Designing a nanobody against a Bacillales antibiotic biosynthesis monooxygenase

One arginine stands out at this site on the antibiotic biosynthesis monooxygenase from Bacillales. It projects from a helix and hydrogen-bonds to the backbone of the starting nanobody's CDR3 loop. All structures and binding effects here are inferred by computation, and none has been observed experimentally.

Target sequence: MESIVITAILKPKENMADQLLTELNKVLEASRAEAGCLNYVLHQSIEDDTFVLHETWKDKGALESHVASQHYQEYRANTADLVARREVFKLKTV

Starting nanobody: QVQLQESGGGLVQAGGSLRLSCAASGNVSDIDTMGWYRQAPGKEREFVAAITESGITNYADSVKGRFTISRDNAKNTVYLQMNSLKPEDTAVYYCASALSPYWGQGTQVTVSS

Structure prediction before any mutation:
Amino acid sequence: MESIVITAILKPKENMADQLLTELNKVLEASRAEAGCLNYVLHQSIEDDTFVLHETWKDKGALESHVASQHYQEYRANTADLVARREVFKLKTV
Amino acid sequence: QVQLQESGGGLVQAGGSLRLSCAASGNVSDIDTMGWYRQAPGKEREFVAAITESGITNYADSVKGRFTISRDNAKNTVYLQMNSLKPEDTAVYYCASALSPYWGQGTQVTVSS
Repeated sequence: MESIVITAILKPKENMADQLLTELNKVLEASRAEAGCLNYVLHQSIEDDTFVLHETWKDKGALESHVASQHYQEYRANTADLVARREVFKLKTV
Repeated sequence: QVQLQESGGGLVQAGGSLRLSCAASGNVSDIDTMGWYRQAPGKEREFVAAITESGITNYADSVKGRFTISRDNAKNTVYLQMNSLKPEDTAVYYCASALSPYWGQGTQVTVSS
């Protein structure tokens, strides 16, 4: 069992959805370019401004490299004041 | 739930050094890559340094060569050694779990000229 699936749920603070989307698109573009990225998709709820990332990483090493990367770390810093709630699930496919 | 507690901040003159600590408690099995971030008054929070569970490190360009991140997994503690401090390093420093939603409360670092 090698691949790791990530689901991240981000509720923006009031009036911050456009700024959060900008940051999410930047990390999306950079993350998809990583060799260990098998899938990286951004969705927004049709009922509110909540965003959802669905990611698949080749293995634990690929996820570790992603999280250590400059683009991921900048994304975490740049979104710290934009997000009201953040949940992340590390998943395996069953 | 994980709680993160920063310590080690303070007032120091330019060129001086400080060592920050970030101790994790609670459900520490949720701890993954840990990072240090900082926020100066009126500015956005910015990345400073990160360290993975396996010890891989990354630094913002503004601190490379001056700051060193390390971790002691037995103590669930992450450290930031800050050398050659400059007035522009003045900020509240936060530790955070890079993948999970956990943030510390912050510790003030003030570098006087």

Numbering is sequential along each chain, not by an antibody scheme. The arginine is the target's R76. The nanobody's CDR2 lies against the target's helical stretch from K60 to Q70, its framework meets Q73 to D81, and CDR3 reaches strand residues R86 and V88. Substitutions are always in the nanobody, and each mutant is compared with the parent sequence, meaning the best design so far.

1. With T33→L, A50→R, I56→Y and L99→W, the modelled interface deteriorates sharply. In the parent, T33, A50 and L99 rest against the target's V67, Q73 and V88, while I56 grazes E64. All four side chains grow, so crowding is plausible, but the mutant has no reliable docking to inspect.

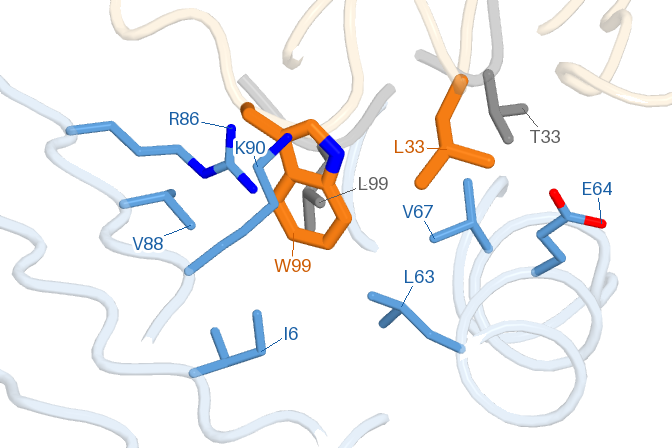
L99→W and T33→L near target L63, V67, V88 and K90, with old side chains gray, new ones orange and target residues blue. In every panel, a dashed line is a polar contact in that particular model; a bond that most other predictions lack is treated as absent in the text.

2. D32→E leaves predicted affinity about the same. The longer CDR1 acid turns a glancing contact with target K90 into packing and a salt bridge. Such a pair may gain little over the contacts both charges already make with water. D32 stays.

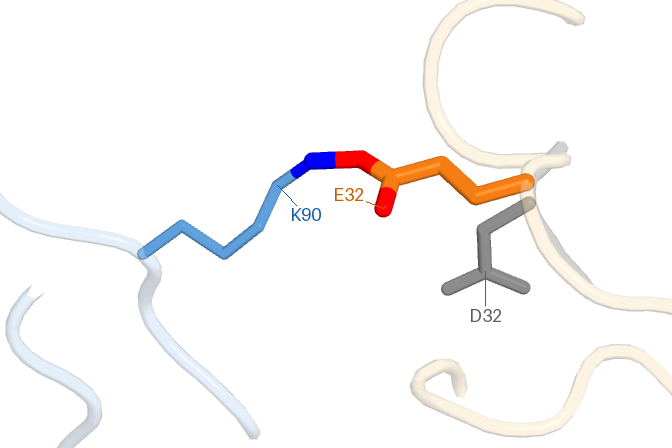
D32→E beside target K90.

3. Predicted affinity is lower for E53→D, A98→L, S100→G and P101→D together. D53 keeps the salt bridge to target K60 but loses a backbone hydrogen bond to E64, as does its neighbour S54. Framework contacts with target Q73 and D81 also go. L98 reaches V67 and D32 pairs with K90, apparently without making up the losses.

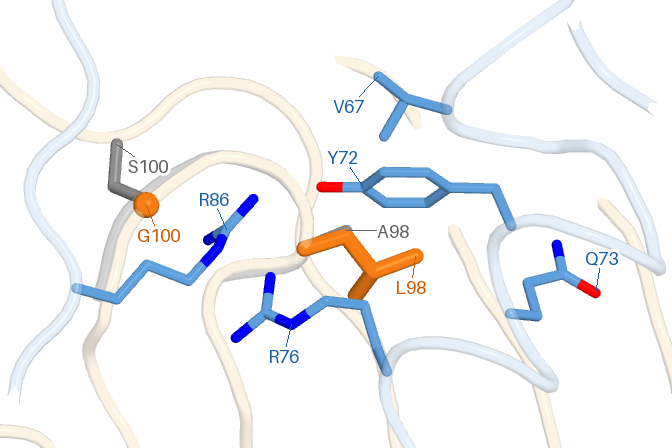
A98→L and S100→G near target V67, Y72, R76 and R86.

4. Combining Y59→P, L99→Q, S100→G and P101→F makes predicted affinity much lower. Polar Q99 leaves target V88 for V67, F101 spreads along A84 to R86, and P59 loses a faint contact with Q70. Giving up leucine's hydrophobic packing could be costly, as could moving proline and glycine into new backbone positions, but these effects cannot be separated.

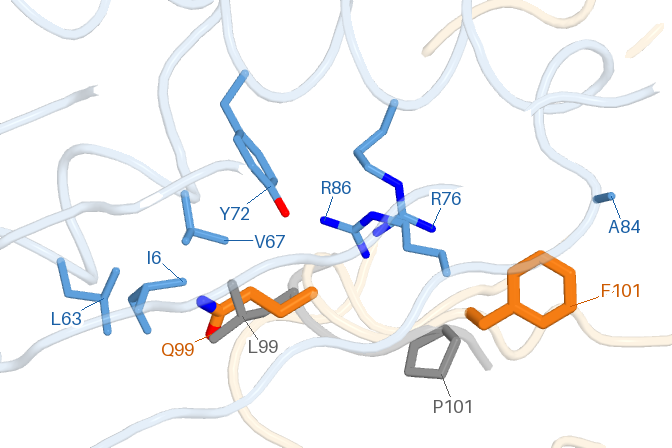
L99→Q and P101→F near target V67, R76, A84 and R86.

5. T52→Q alone causes the modelled interface to deteriorate. Threonine sits against target E64, whereas glutamine reaches to A68. The nanobody's S54 loses its hydrogen bonds to E64, and A50 leaves Q73. The longer side chain probably nudges CDR2 off the helix.

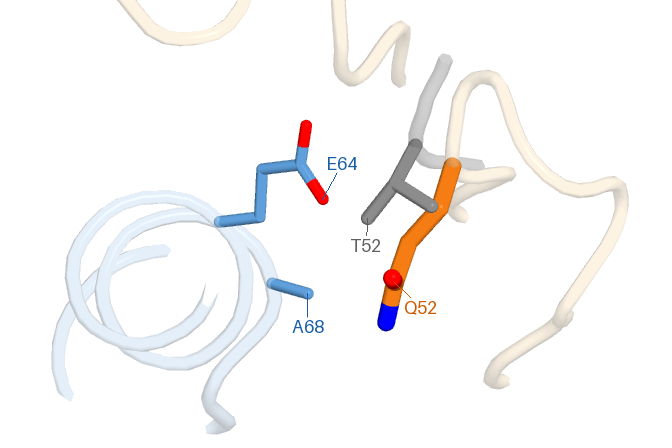
T52→Q beside target E64 and A68.

6. For T52→H, predicted affinity is far lower. A rigid ring replaces the threonine against target E64, and no dependable binding arrangement emerges. Taken with glutamine, this suggests that there is little spare room here.

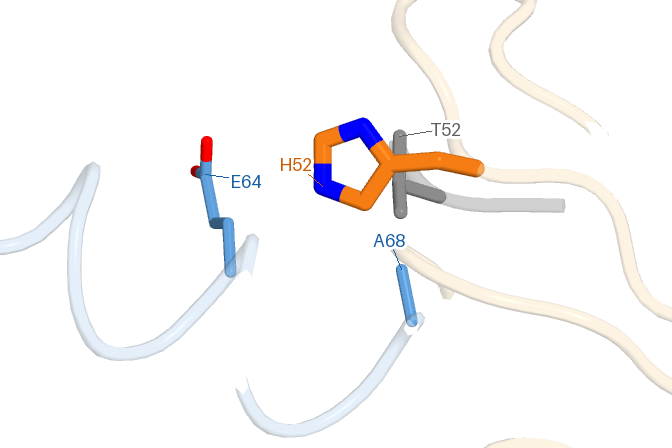
T52→H beside target E64 and A68.

7. The mutant carrying S54→F, I56→F, A98→I and L99→F has much lower predicted affinity. F54 lies against target K60 and E64 but lacks serine's hydrogen bonds, and F56 still only brushes E64. I98 bonds through its backbone to R86 instead of Y72 and R76, while F99 covers V88 and K90. The added hydrophobic bulk seems a poor exchange for the lost polar anchors.

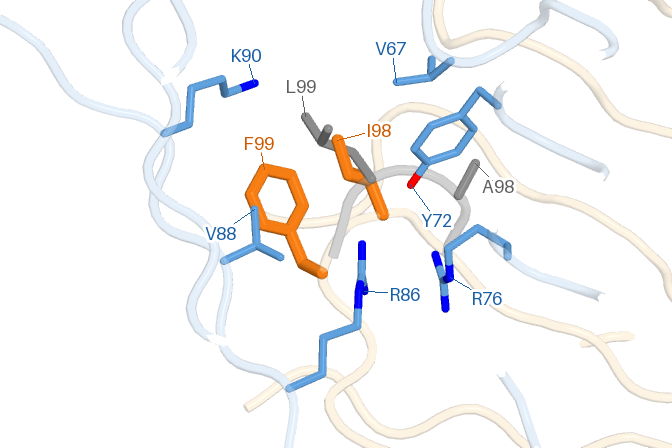
L99→F and A98→I near target Y72, R76, V88 and K90, with the old binder laid onto the new pose.

8. With S100→M, the modelled interface improves. Serine contributes backbone hydrogen bonds to target R76 and R86. Methionine keeps the first, gives up the second and packs against V88. Its flexible, nonpolar side chain probably helps by covering that valine. This mutant becomes the parent sequence.

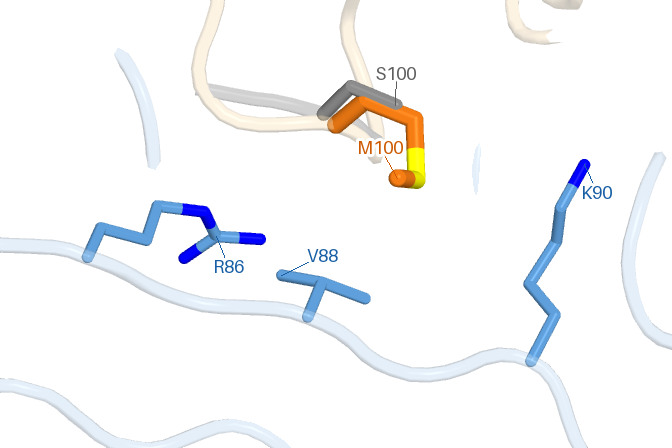
S100→M near target R86, V88 and K90.

9. E53→D, I56→L and A98→L together give lower predicted affinity. D53 loses its bonds to target K60 and E64 and sits near E64's like charge, while L56 finds no lasting partner. L98 again reaches V67, but the nanobody's Y37 and A50 lose contacts with Q73, and F47 leaves Q70. Despite a few gains elsewhere, the framework appears less well seated.

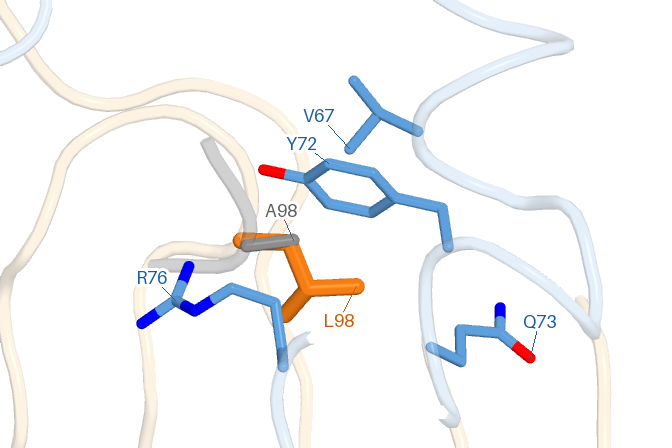
A98→L near target V67, Y72, Q73 and R76.

10. Predicted affinity is higher with E53→D, I56→L, L99→M and P101→N. L56 now packs against target A68, and M99 trades V88 for L63 while keeping V67 and K90. N101 lies against R86 as proline did. D53 loses its K60 salt bridge, and Q39 its hydrogen bond to D81. Mutant 9 shares both CDR2 substitutions, so the difference between the two lies in CDR3, though no single residue can be credited. All four substitutions enter the parent sequence.

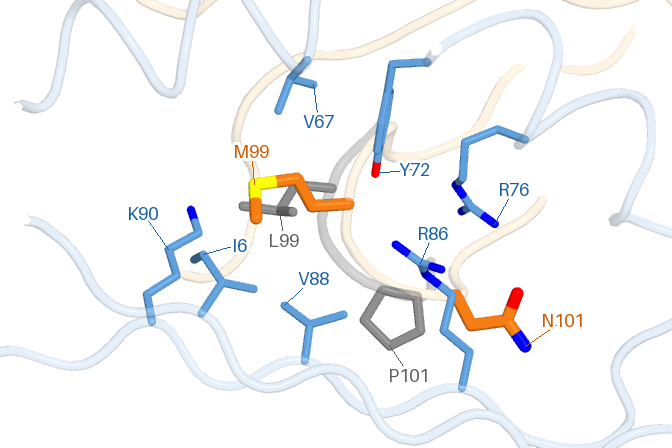
L99→M and P101→N near target V67, R76, R86, V88 and K90.

11. The modelled interface improves with T33→G, N58→I and M99→L. I58 exchanges a hydrogen bond to the backbone of target A68 for packing along A68, S69 and Q70. G33 gives up V67, which the nanobody's T52 now touches. L99 returns to V88, and D53 pairs with K60. CDR2 may be settling more closely onto the helix, although the three contributions are not isolated. This is the new parent sequence.

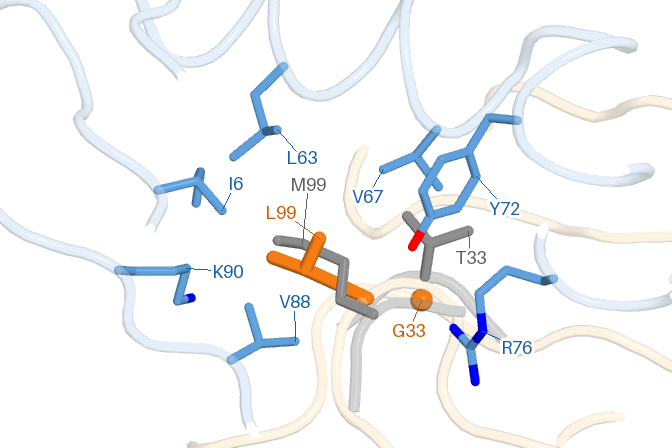
M99→L and T33→G near target L63, V67, V88 and K90.

12. D53→Y, L56→I, L99→K and N101→D send predicted affinity far lower. Y53 touches target K60 without a salt bridge, and I56 only skims E64 and A68. K99 leaves V88 and K90 for the largely nonpolar group of target I6, L63, V67 and Y72, where it pairs with target E55. D101 forms salt bridges with R76 and R86. These new pairs may not repay the cost of burying a charge and loosening CDR2.

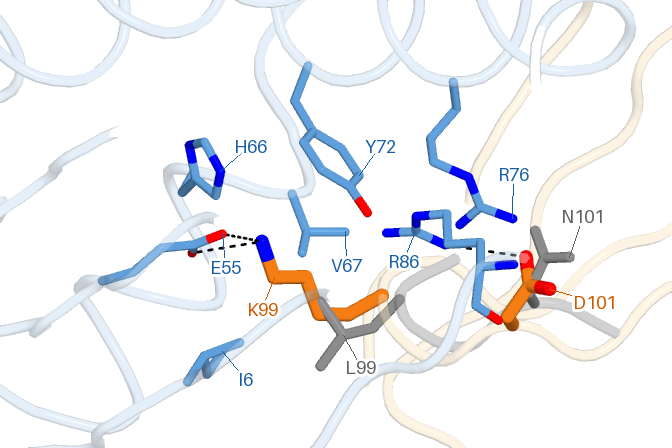
L99→K and N101→D near target I6, E55, V67, Y72, R76 and R86.

13. After I58→M, the modelled interface deteriorates. Methionine keeps target S69 and Q70 but misses A68, and the nanobody's T52 stops packing against E64 and V67. Isoleucine's compact, branched shape probably supports the loop better, so I58 stays.

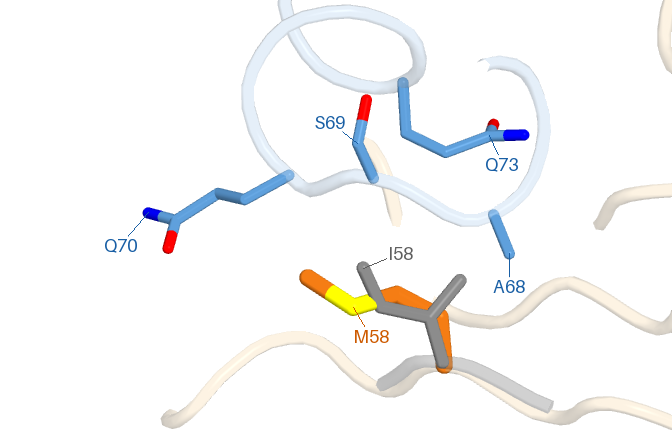
I58→M beside target A68, S69 and Q70.

14. Predicted affinity is essentially unchanged by S54→T. Threonine preserves the backbone and side-chain hydrogen bonds to target E64 and adds some packing. The shared hydroxyl seems to matter more than the extra methyl group, and the parent keeps serine.

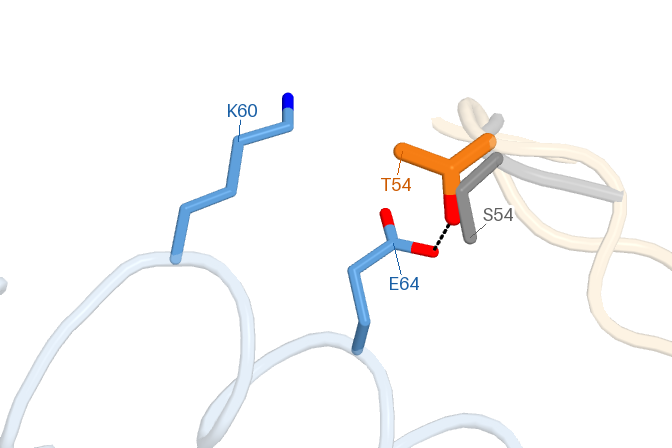
S54→T near target K60 and E64.

15. D32→E, now in the newer parent, leaves the modelled interface about as good as before. E32 forms salt bridges with target K60 and K90, while the nanobody's D53 loses K60. One acid partly takes over from another, which may explain the even result. D32 is retained.

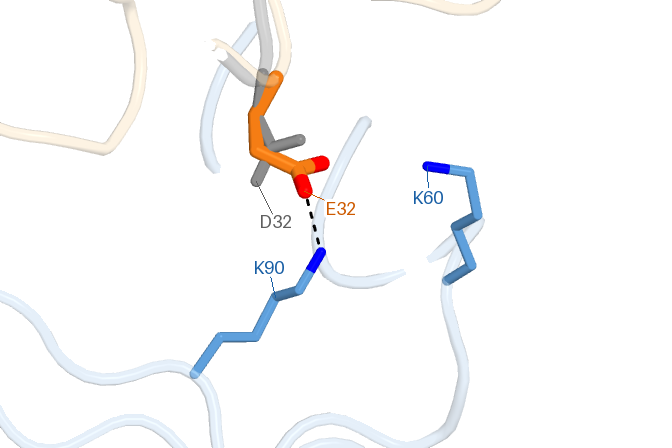
D32→E near target K60 and K90.

16. With T52→K, A98→M and L99→R, predicted affinity is much lower. In the parent, T52 fits against target E64, V67 and A68, A98 bonds through its backbone to Y72 and R76, and L99 covers V88 and K90. The mutant cannot be placed with confidence, so crowding and misplaced positive charge are only possible explanations.

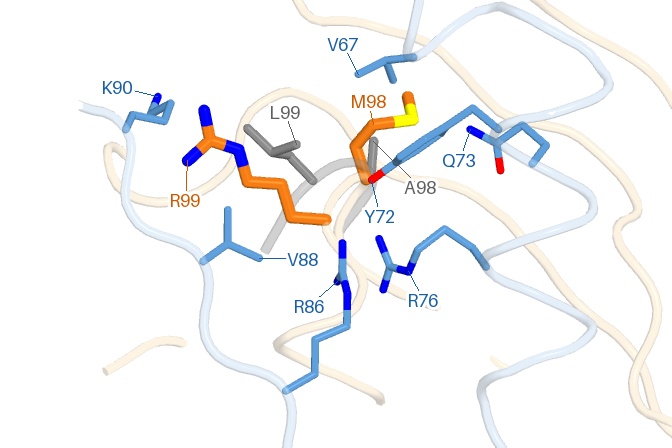
L99→R and A98→M near target V67, Y72, R76 and V88, with the mutant laid onto the earlier design's pose.

The best design overall is mutant 11, which differs from the start by T33→G, E53→D, I56→L, N58→I, S100→M and P101→N. Its interface is modelled with confidence, and its predicted affinity is far higher than the starting nanobody's.

Final sequence: QVQLQESGGGLVQAGGSLRLSCAASGNVSDIDGMGWYRQAPGKEREFVAAITDSGLTIYADSVKGRFTISRDNAKNTVYLQMNSLKPEDTAVYYCASALMNYWGQGTQVTVSS

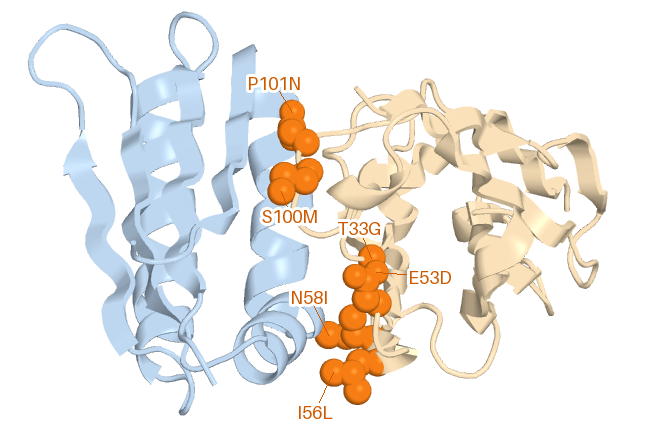
The whole final complex, with the target pale blue, the binder pale orange and side chains that differ from the start shown as orange spheres.

The predictions favor a CDR3 whose backbone, from S97 to M100, hydrogen-bonds to the target's Y72, R76 and R86. Methionine at 100 suits target V88, with leucine or methionine at 99 beside it. In CDR2, they favor compact threonine at 52, serine or threonine at 54 for target E64, and isoleucine over methionine at 58. The best design also has an acid at 53 facing K60 and leucine at 56 against A68. Its framework residues Y37, Q39, R45, F47 and W103 hold the target's helix from Q73 to D81.

The predictions argue against enlarging position 52. Larger residues at 98, and aromatic, polar or charged ones at 99, appear only in mutants with lower predicted affinity, though always alongside other substitutions. Extra salt bridges from position 32 bring no clear predicted gain. This target appears to favor close nonpolar packing that leaves the hydrogen bonds to E64 and R76 intact.